Biochemist: The target is copper homeostasis protein cutC homolog, and the binder is an antibody Fv, its heavy chain called HC and its light chain LC.
Target sequence: MEVCVDSVQSAINAQAGGASRVELCSNLMEGGTTPSIGLLRVIKSQITIPVFVMIRSRGGDFCYNDLEMEVMKEDLLALKRAGADGFVFGVLTQDGEVNAAACQSLLDIARPCPVTFHRGNNIII
Starting binder, each chain numbered sequentially from its first residue: VH: EVQLVESGGGVVQPGGSLRLSCAASGFTFDDYRMHWVRQAPGKGLEWVSVINGDPDYKYYADSVKGRFSISRDDSKNSLYLQMNSLRTEDTALYYCAKLSDSAIVDDDSYIDTLDVWGQGTTVTVSS VL: QSVLTQPPSASGTPGQRVTISCSGSSSKILGSYVNWYQQLPGTAPKLLIYSNNRRASGVPDRFSGSKSGTSASLAISGLQSEDEADYYCAAREPGNRRVFGGGTKLTVL

This is the structural model for those sequences.
């Protein structure tokens, strides 16, 4: 069972409550965005279950322009190297279909970390 | 073929220093967290240290903290362990090991293991 | 001085089932996944079980793992002479650290 968290105390509580992993974001009450490296680092100092990091440059839809995608790629790489155990993201076309090329570009950076697409979908890399 | 080859072991007196090296090949070195694990003669495995892809994130076992320093040079696909103020209890075979590709198999599983090990390099601390 | 406690030895005869326990000193240590490593004499350790109960590639199905609370177990059914080895449980500690159990020497009689 995975639990979405946006604070250190929530991550601690999730593990104590029997969660098998956490999905970490900032501003969960507003849909969740990419968390800081500081938040990741402190959470990993306190818990032992895997920490999957949300990569989402802004709220709203999942149709990102080129600069927003660049932000997501830079954040992904930095958080991977800082110790994220996996990632959560999704990119859509304006028609609401999965944007396979954009997702693949993020997957290529995420390797060798696993990626889930929204609500627990798995991608094995 | 993924391969790890340790070197730099030897015999030193207590208080001495050694620098261990681990040459990596067959994978994208800078993508992976790298570990040192040691095994004293006739004893079990003891985790020593890890360094993340970002080398500012390093962690140590309490038994070596303040005396050992882990580092990496991604341009040379190499992992290092600087060992200072050596003690007789540091006598061991030192392995370098690679953290696995991680994966989710189902909702309640996660692969996060040391999947490739070198053959080790021997450190003997004796007077 | 491991926070994961294993019996120092175990034994069995060919065909028997043997279990090796691994007990954590803290719920934080075994609050996550337990892995098992096999070390044949004179060789580096090899991954045997990951994620409490999943076999690594190439591991025979007579090896199995389980975890309950602060205790984990490795079971070997249909014991064979080549199973004679040292076995280690391993887990995460807080702060990106790892811990191994003290190890169990399995003898096949």
The structures and the verdicts on binding are all computed; they reflect how good an interface is predicted to be, and no experiment stands behind them. Is it true, as my colleague thinks, that mutating LC arginine 54 to tyrosine, in CDR-L2, makes the binder bind more poorly than the starting design, our first reference?

Structural biologist: No, predicted binding is comparable, so the reference stays. Arg54 has no lasting contact with the target, and neither does Tyr54. A side chain that far from the surface probably has little to offer, whatever its chemistry.

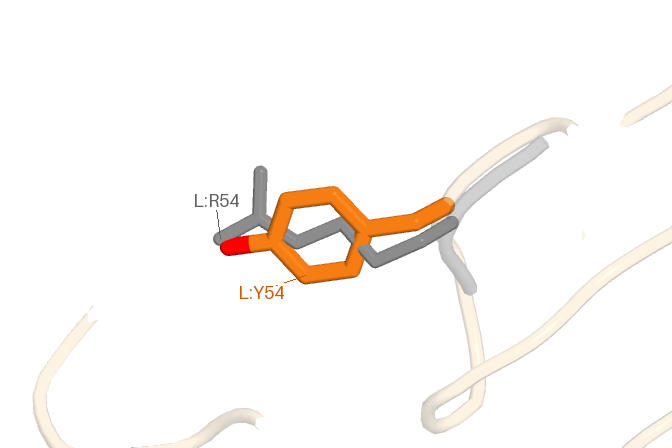
Close-up of LC arginine 54 to tyrosine, with the old side chain in gray and the new one in orange; target residues would be blue, but none is close enough to be drawn. Here and below, any dashes link polar atoms that lie close in one sampled model; some don't hold up in repeat predictions, and the text doesn't count them.

Biochemist: Would swapping the reference for the HC proline 55 to leucine variant, in CDR-H2, improve our hit?

Structural biologist: No, the model expects a setback, and the reference stays. Pro55 only grazes target Arg81, and Leu55 has no steady contact at all. The larger differences lie elsewhere: the HC Gly53 backbone loses its hydrogen bond to Arg81, HC Ser102 loses its backbone pairing with target Pro112, and HC Tyr110 no longer packs on Pro114. HC Asp107 does gain a salt bridge with Arg21. Why a change at position 55 would cause all this, the contacts don't say.

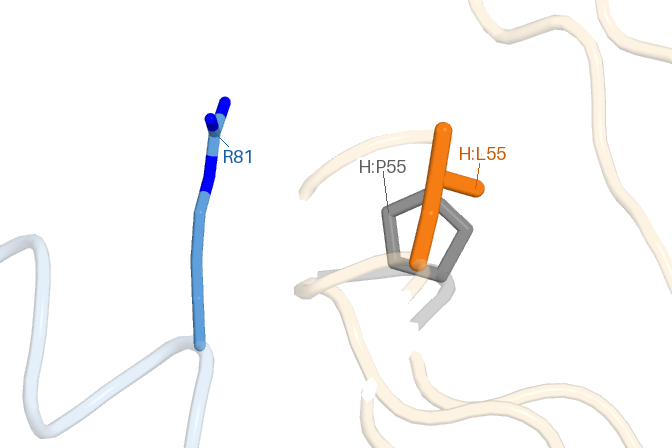
Close-up of HC proline 55 to leucine, with target Arg81.

Biochemist: Next, two HC mutations together: aspartate 30 to glycine in CDR-H1 and tyrosine 57 to methionine in CDR-H2. Would you expect them to destabilise the complex?

Structural biologist: Yes, the complex is predicted to be much less stable, and the reference stays. Asp30 makes only slight contact with target Arg81, and Gly30 makes none. Met57 still packs on Arg41 and Ala82, as Tyr57 does. Methionine lacks the aromatic ring that can sit well against an arginine, which may matter, but the contacts don't account for so large a drop, and the trial can't separate the two mutations.

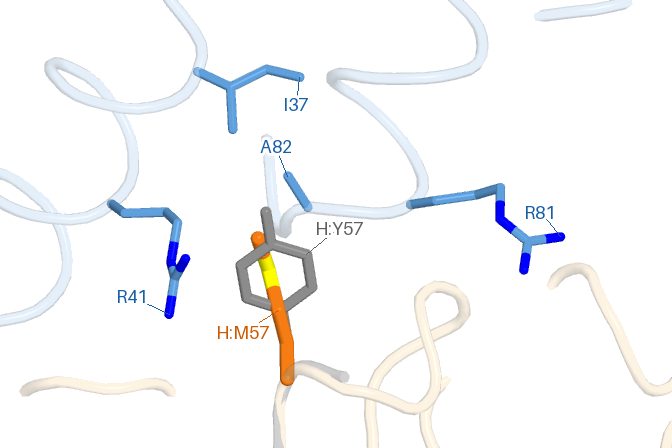
Close-up of HC tyrosine 57 to methionine, with target Ile37, Arg41, Arg81 and Ala82.

Biochemist: Does HC arginine 33 to leucine, in CDR-H1, make the association less stable?

Structural biologist: Yes, it is predicted to become less stable, so the reference stays. Arg33 forms a salt bridge with target Asp85, hydrogen-bonds to the backbone of Gly83 and Ala84, and packs on Gly83, despite having Lys44 nearby. Leu33 keeps none of this. The likely reason is simple: leucine has no charge to offer Asp85.

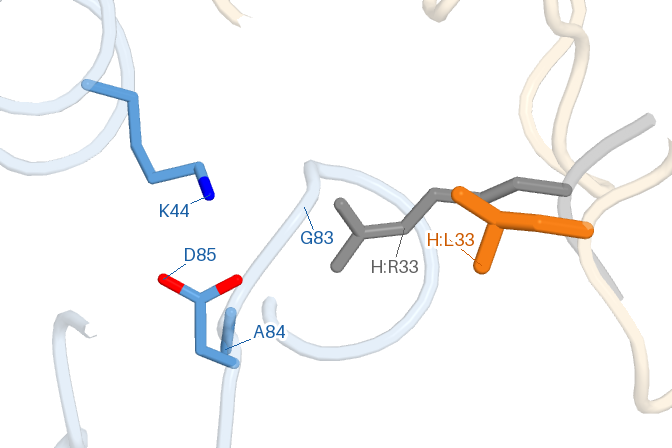
Close-up of HC arginine 33 to leucine, with target Lys44, Gly83, Ala84 and Asp85.

Biochemist: If you tried LC asparagine 96 to aspartate, in CDR-L3, what outcome for binding would you anticipate?

Structural biologist: An improvement, by the prediction, and this variant becomes the new reference. Asn96 hardly meets target Lys44, whereas Asp96 forms a salt bridge with it. The new negative charge also lies near Asp85, which should cost something, but the attraction to Lys44 seems to outweigh it. This is a single mutation, so the predicted gain belongs to it.

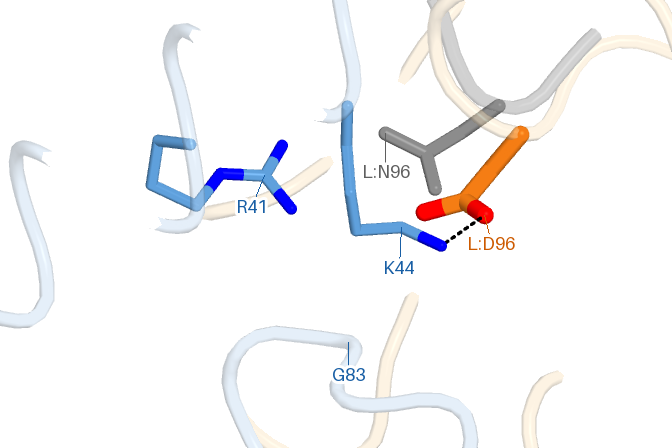
Close-up of LC asparagine 96 to aspartate, with target Arg41, Lys44 and Gly83.

Biochemist: With Asp96 in place, take HC aspartate 107 to glycine, in CDR-H3, along with LC glycine 31 to glutamine, in CDR-L1. My colleague thinks this pair binds more poorly than the reference. Is that so?

Structural biologist: No, the two are predicted to bind about equally well, and the reference stays. Asp107 has only a slight contact with target Arg21; Gly107 makes a backbone hydrogen bond to it. Gln31 gains a hydrogen bond and packing with Gln15. Against that, LC Lys28 loses its backbone hydrogen bond to Thr48, and LC Arg92 loses one to the backbone of Ile49. Gains and losses may roughly cancel.

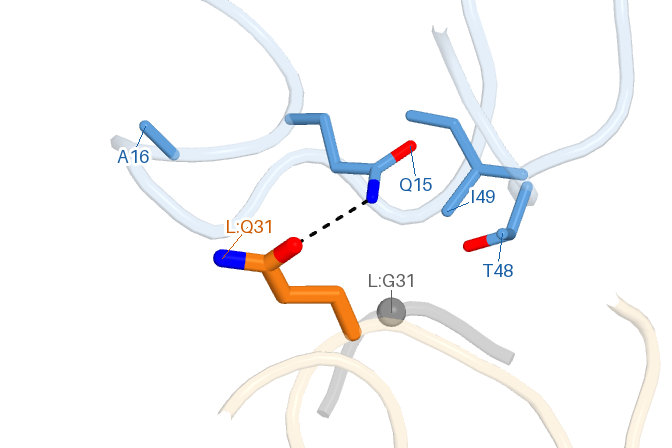
Close-up of LC glycine 31 to glutamine, with target Gln15, Ala16, Thr48 and Ile49.

Biochemist: Back to HC arginine 33, this time to phenylalanine. Would that swap improve our hit?

Structural biologist: No, a setback is predicted, and the reference stays. Phe33 still packs on target Gly83, but the salt bridge with Asp85 and the hydrogen bonds to the backbone of Gly83 and Ala84 are gone. A new salt bridge between HC Asp54 and Arg41 doesn't rescue it. As with leucine, the missing positive charge is the likeliest reason.

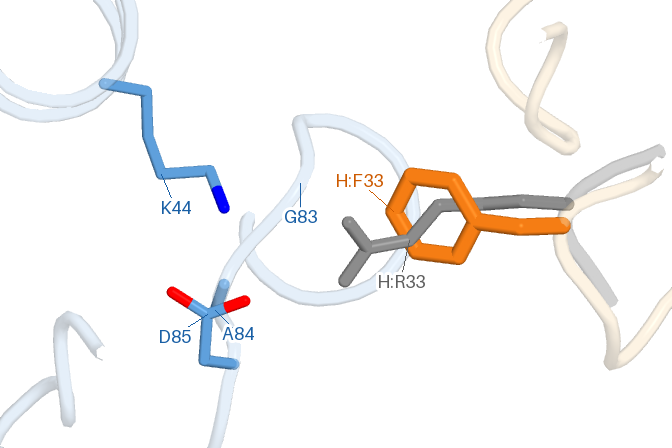
Close-up of HC arginine 33 to phenylalanine, with target Lys44, Gly83, Ala84 and Asp85.

Biochemist: Would you expect LC isoleucine 29 to serine, in CDR-L1, to destabilise the complex?

Structural biologist: No, predicted stability stays about the same, as does the reference. Neither Ile29 nor Ser29 has a steady contact with the target. Some neighbouring hydrogen bonds do disappear, from LC Lys28 to Thr48 and from LC Arg92 to the backbone of Thr48 and Ile49, yet the ranking hardly moves. Perhaps those bonds contribute little.

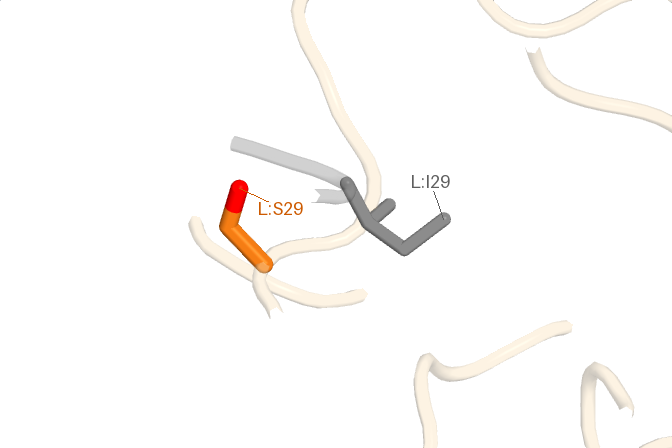
Close-up of LC isoleucine 29 to serine; no target residue is close enough to be drawn.

Biochemist: Now two LC mutations: tyrosine 33 to phenylalanine in CDR-L1 and arginine 92 to glutamate in CDR-L3. Do they make the association less stable?

Structural biologist: Yes, much less stable by prediction, and the reference stays. In the reference, Tyr33 packs on target Pro50, while Arg92 forms a salt bridge with Asp85 and hydrogen-bonds to the backbone of Thr48 and Ile49. The variant's placement on the target is too uncertain for its new contacts to be read. Glu92 would put a negative charge where Asp85 favors a positive one, a plausible cause, but the share due to Phe33 is unknown.

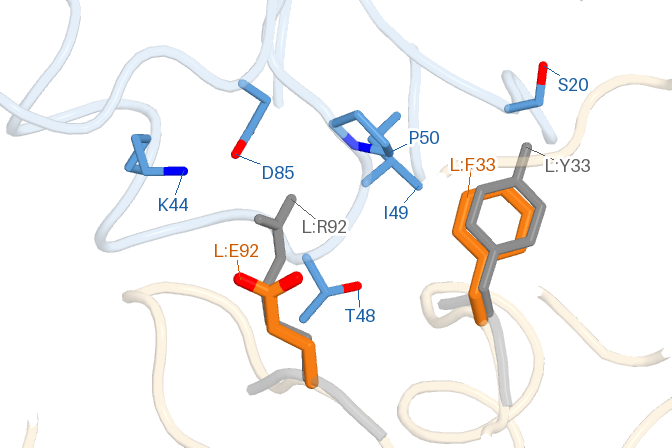
Close-up of LC arginine 92 to glutamate and tyrosine 33 to phenylalanine, laid onto the earlier design's pose, with target Ser20, Lys44, Thr48, Ile49, Pro50 and Asp85.

Biochemist: If you tried HC glycine 53 to leucine, in CDR-H2, with LC arginine 92 to lysine, what would you anticipate?

Structural biologist: An improvement is predicted, and both mutations enter the new reference. Gly53 offers only a backbone hydrogen bond to target Arg81; Leu53 gives that up but packs on Lys80 and Arg81. Lys92 keeps the salt bridge with Asp85, though it loses the hydrogen bonds to the backbone of Thr48 and Ile49. The added packing from leucine may be what helps, but the two weren't tested apart.

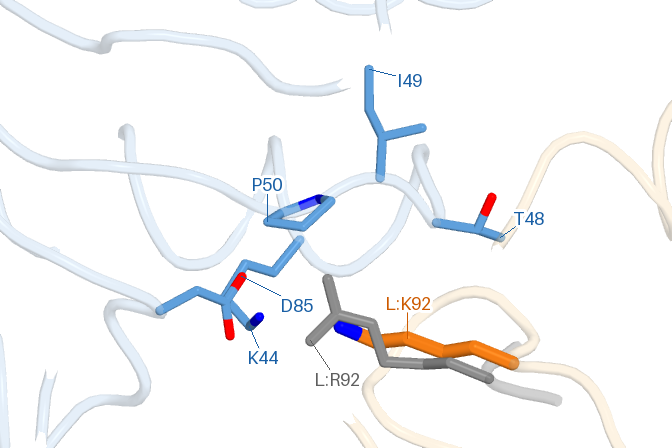
Close-up of LC arginine 92 to lysine, with target Lys44, Thr48, Ile49, Pro50 and Asp85.

Biochemist: Three HC mutations come next: arginine 33 to asparagine, proline 55 to aspartate, and tyrosine 110 to valine in CDR-H3. My colleague expects weaker binding than the reference. Is that right?

Structural biologist: Yes, the prediction agrees with your colleague, and the reference stays. Asn33 and Asp55 have no steady target contact, so the salt bridge from Arg33 to Asp85 is lost again. Val110 still packs on Pro50 and Phe52, but not on Asp85 or Pro114, and it can't replace tyrosine's hydrogen bond to the backbone of Asp85. Losing both charge and aromatic bulk probably hurts, in proportions we can't assign.

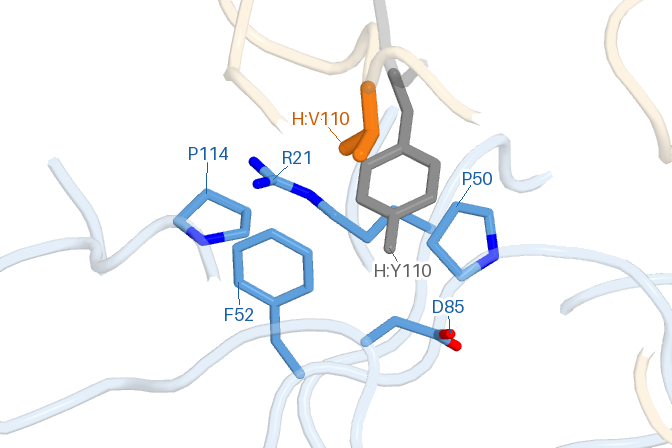
Close-up of HC tyrosine 110 to valine, with target Arg21, Pro50, Phe52, Asp85 and Pro114.

Biochemist: Would LC serine 32 to glutamate, in CDR-L1, be a better choice than the reference?

Structural biologist: No, it's predicted to be a lateral change, and the reference stays. Ser32 has only a light contact with target Thr48; Glu32 packs on Ser20 instead. The glutamate finds no positively charged partner, which may be why its charge brings no benefit.

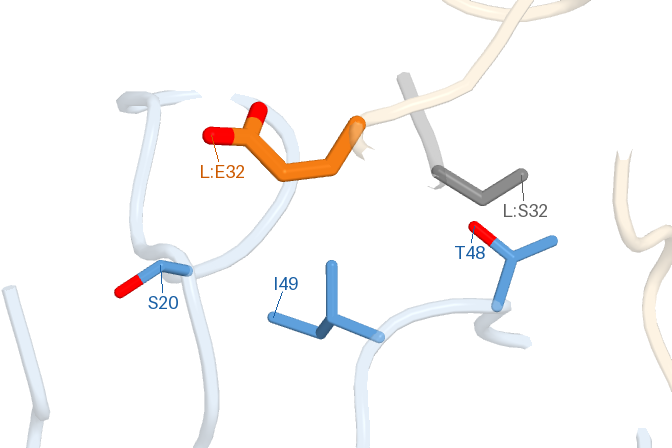
Close-up of LC serine 32 to glutamate, with target Ser20, Thr48 and Ile49.

Biochemist: Consider three mutations at once: HC serine 102 to glycine in CDR-H3, LC serine 32 to glycine, and LC glycine 95 to asparagine in CDR-L3. Would they destabilise the complex?

Structural biologist: No, the complex is predicted to be more stable, and all three mutations pass into the new reference. Asn95 keeps the backbone pairing with target Lys44 that Gly95 has, and its side chain adds a hydrogen bond to the backbone of Ser45 and packing there. Both new glycines touch the target only lightly, as the serines do. HC Asp108 also gains hydrogen bonds to Ser20 and to the backbone of Met1. Asparagine's polar side chain is the most visible addition, but the trial doesn't isolate it.

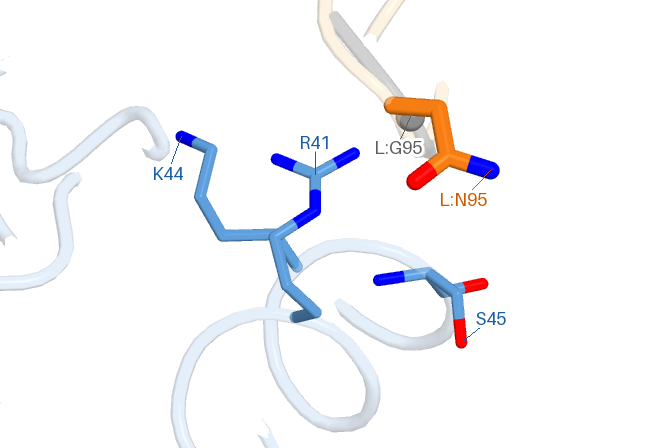
Close-up of LC glycine 95 to asparagine, with target Arg41, Lys44 and Ser45.

Biochemist: Does pairing HC tyrosine 32 to aspartate, in CDR-H1, with LC tyrosine 33 to arginine, in CDR-L1, make the association less stable?

Structural biologist: Yes, it's predicted to be less stable, and the reference stays. HC Tyr32 packs on target Pro112, which Asp32 barely reaches. LC Arg33 still packs on Pro50 and adds a hydrogen bond to the backbone of Ser20. The lost aromatic packing on Pro112 is the likelier culprit, though the mutations came together.

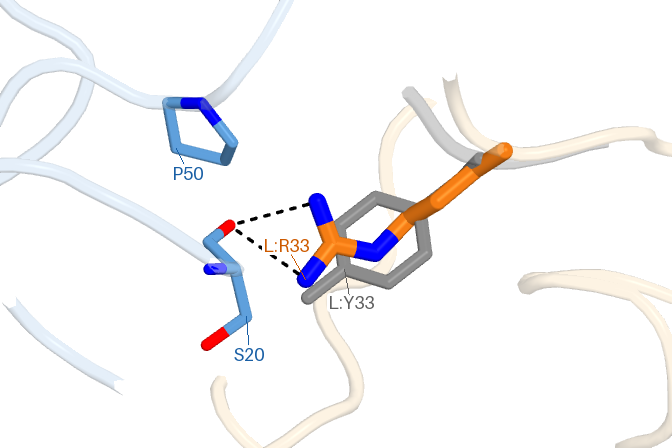
Close-up of LC tyrosine 33 to arginine, with target Ser20 and Pro50.

Biochemist: And if you tried HC aspartate 31 to proline, tyrosine 59 to histidine and tyrosine 110 to threonine, in CDR-H1, H2 and H3 respectively?

Structural biologist: A steep decline is predicted, so the reference stays. Pro31 still packs on target Pro112 but loses the salt bridge that Asp31 makes with Lys80. His59 lacks Tyr59's hydrogen bond to Arg41. Thr110 packs only on Phe52, giving up Pro50, Asp85, Pro114 and the hydrogen bond to the backbone of Asp85. With so much lost at once, no single mutation can be blamed.

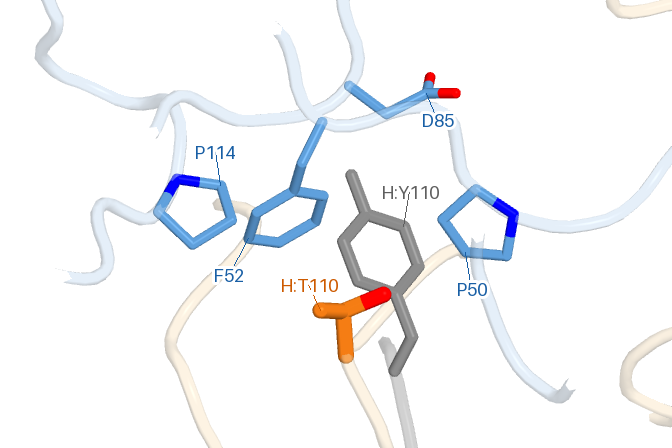
Close-up of HC tyrosine 110 to threonine, with target Pro50, Phe52, Asp85 and Pro114.

Biochemist: Which design ends up as the overall best?

Structural biologist: The one carrying HC Leu53 and Gly102 with LC Gly32, Lys92, Asn95 and Asp96. It is predicted to bind far better than the starting design.
Final binder: VH: EVQLVESGGGVVQPGGSLRLSCAASGFTFDDYRMHWVRQAPGKGLEWVSVINLDPDYKYYADSVKGRFSISRDDSKNSLYLQMNSLRTEDTALYYCAKLSDGAIVDDDSYIDTLDVWGQGTTVTVSS VL: QSVLTQPPSASGTPGQRVTISCSGSSSKILGGYVNWYQQLPGTAPKLLIYSNNRRASGVPDRFSGSKSGTSASLAISGLQSEDEADYYCAAKEPNDRRVFGGGTKLTVL

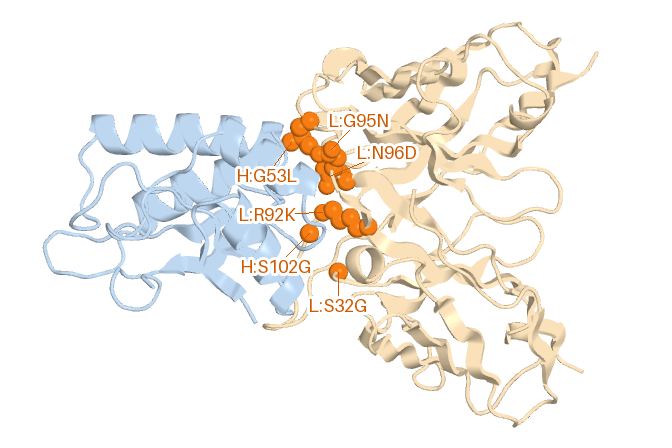
The whole final complex, with the target in pale blue, the binder in pale orange, and the side chains that differ from the start as orange spheres.

Biochemist: So what does this target want from a binder?

Structural biologist: The predictions favor matching its charges first. Target Asp85 wants a positive partner: keep arginine at HC 33, where leucine and phenylalanine each fared worse alone, and keep arginine or lysine at LC 92. Avoid glutamate there, though it was tested only alongside another mutation. Target Lys44 favors an acid at LC 96, the clearest single gain. HC Asp31 offers Lys80 the same kind of match, on less certain evidence.

The proline-rich patch and Phe52 seem to favor aromatic side chains: tyrosine at HC 110, which also hydrogen-bonds to the backbone of Asp85, and at HC 32 against Pro112. Both were changed only in combinations, so hold that with some doubt. The same caution covers Tyr57 and Tyr59 of HC, near Arg41, and the apparent benefits of leucine at HC 53 and asparagine at LC 95.

Leave HC Pro55 alone, even though its own contact is slight. LC positions 29, 32 and 54 look tolerant, so changes there are expected to matter little.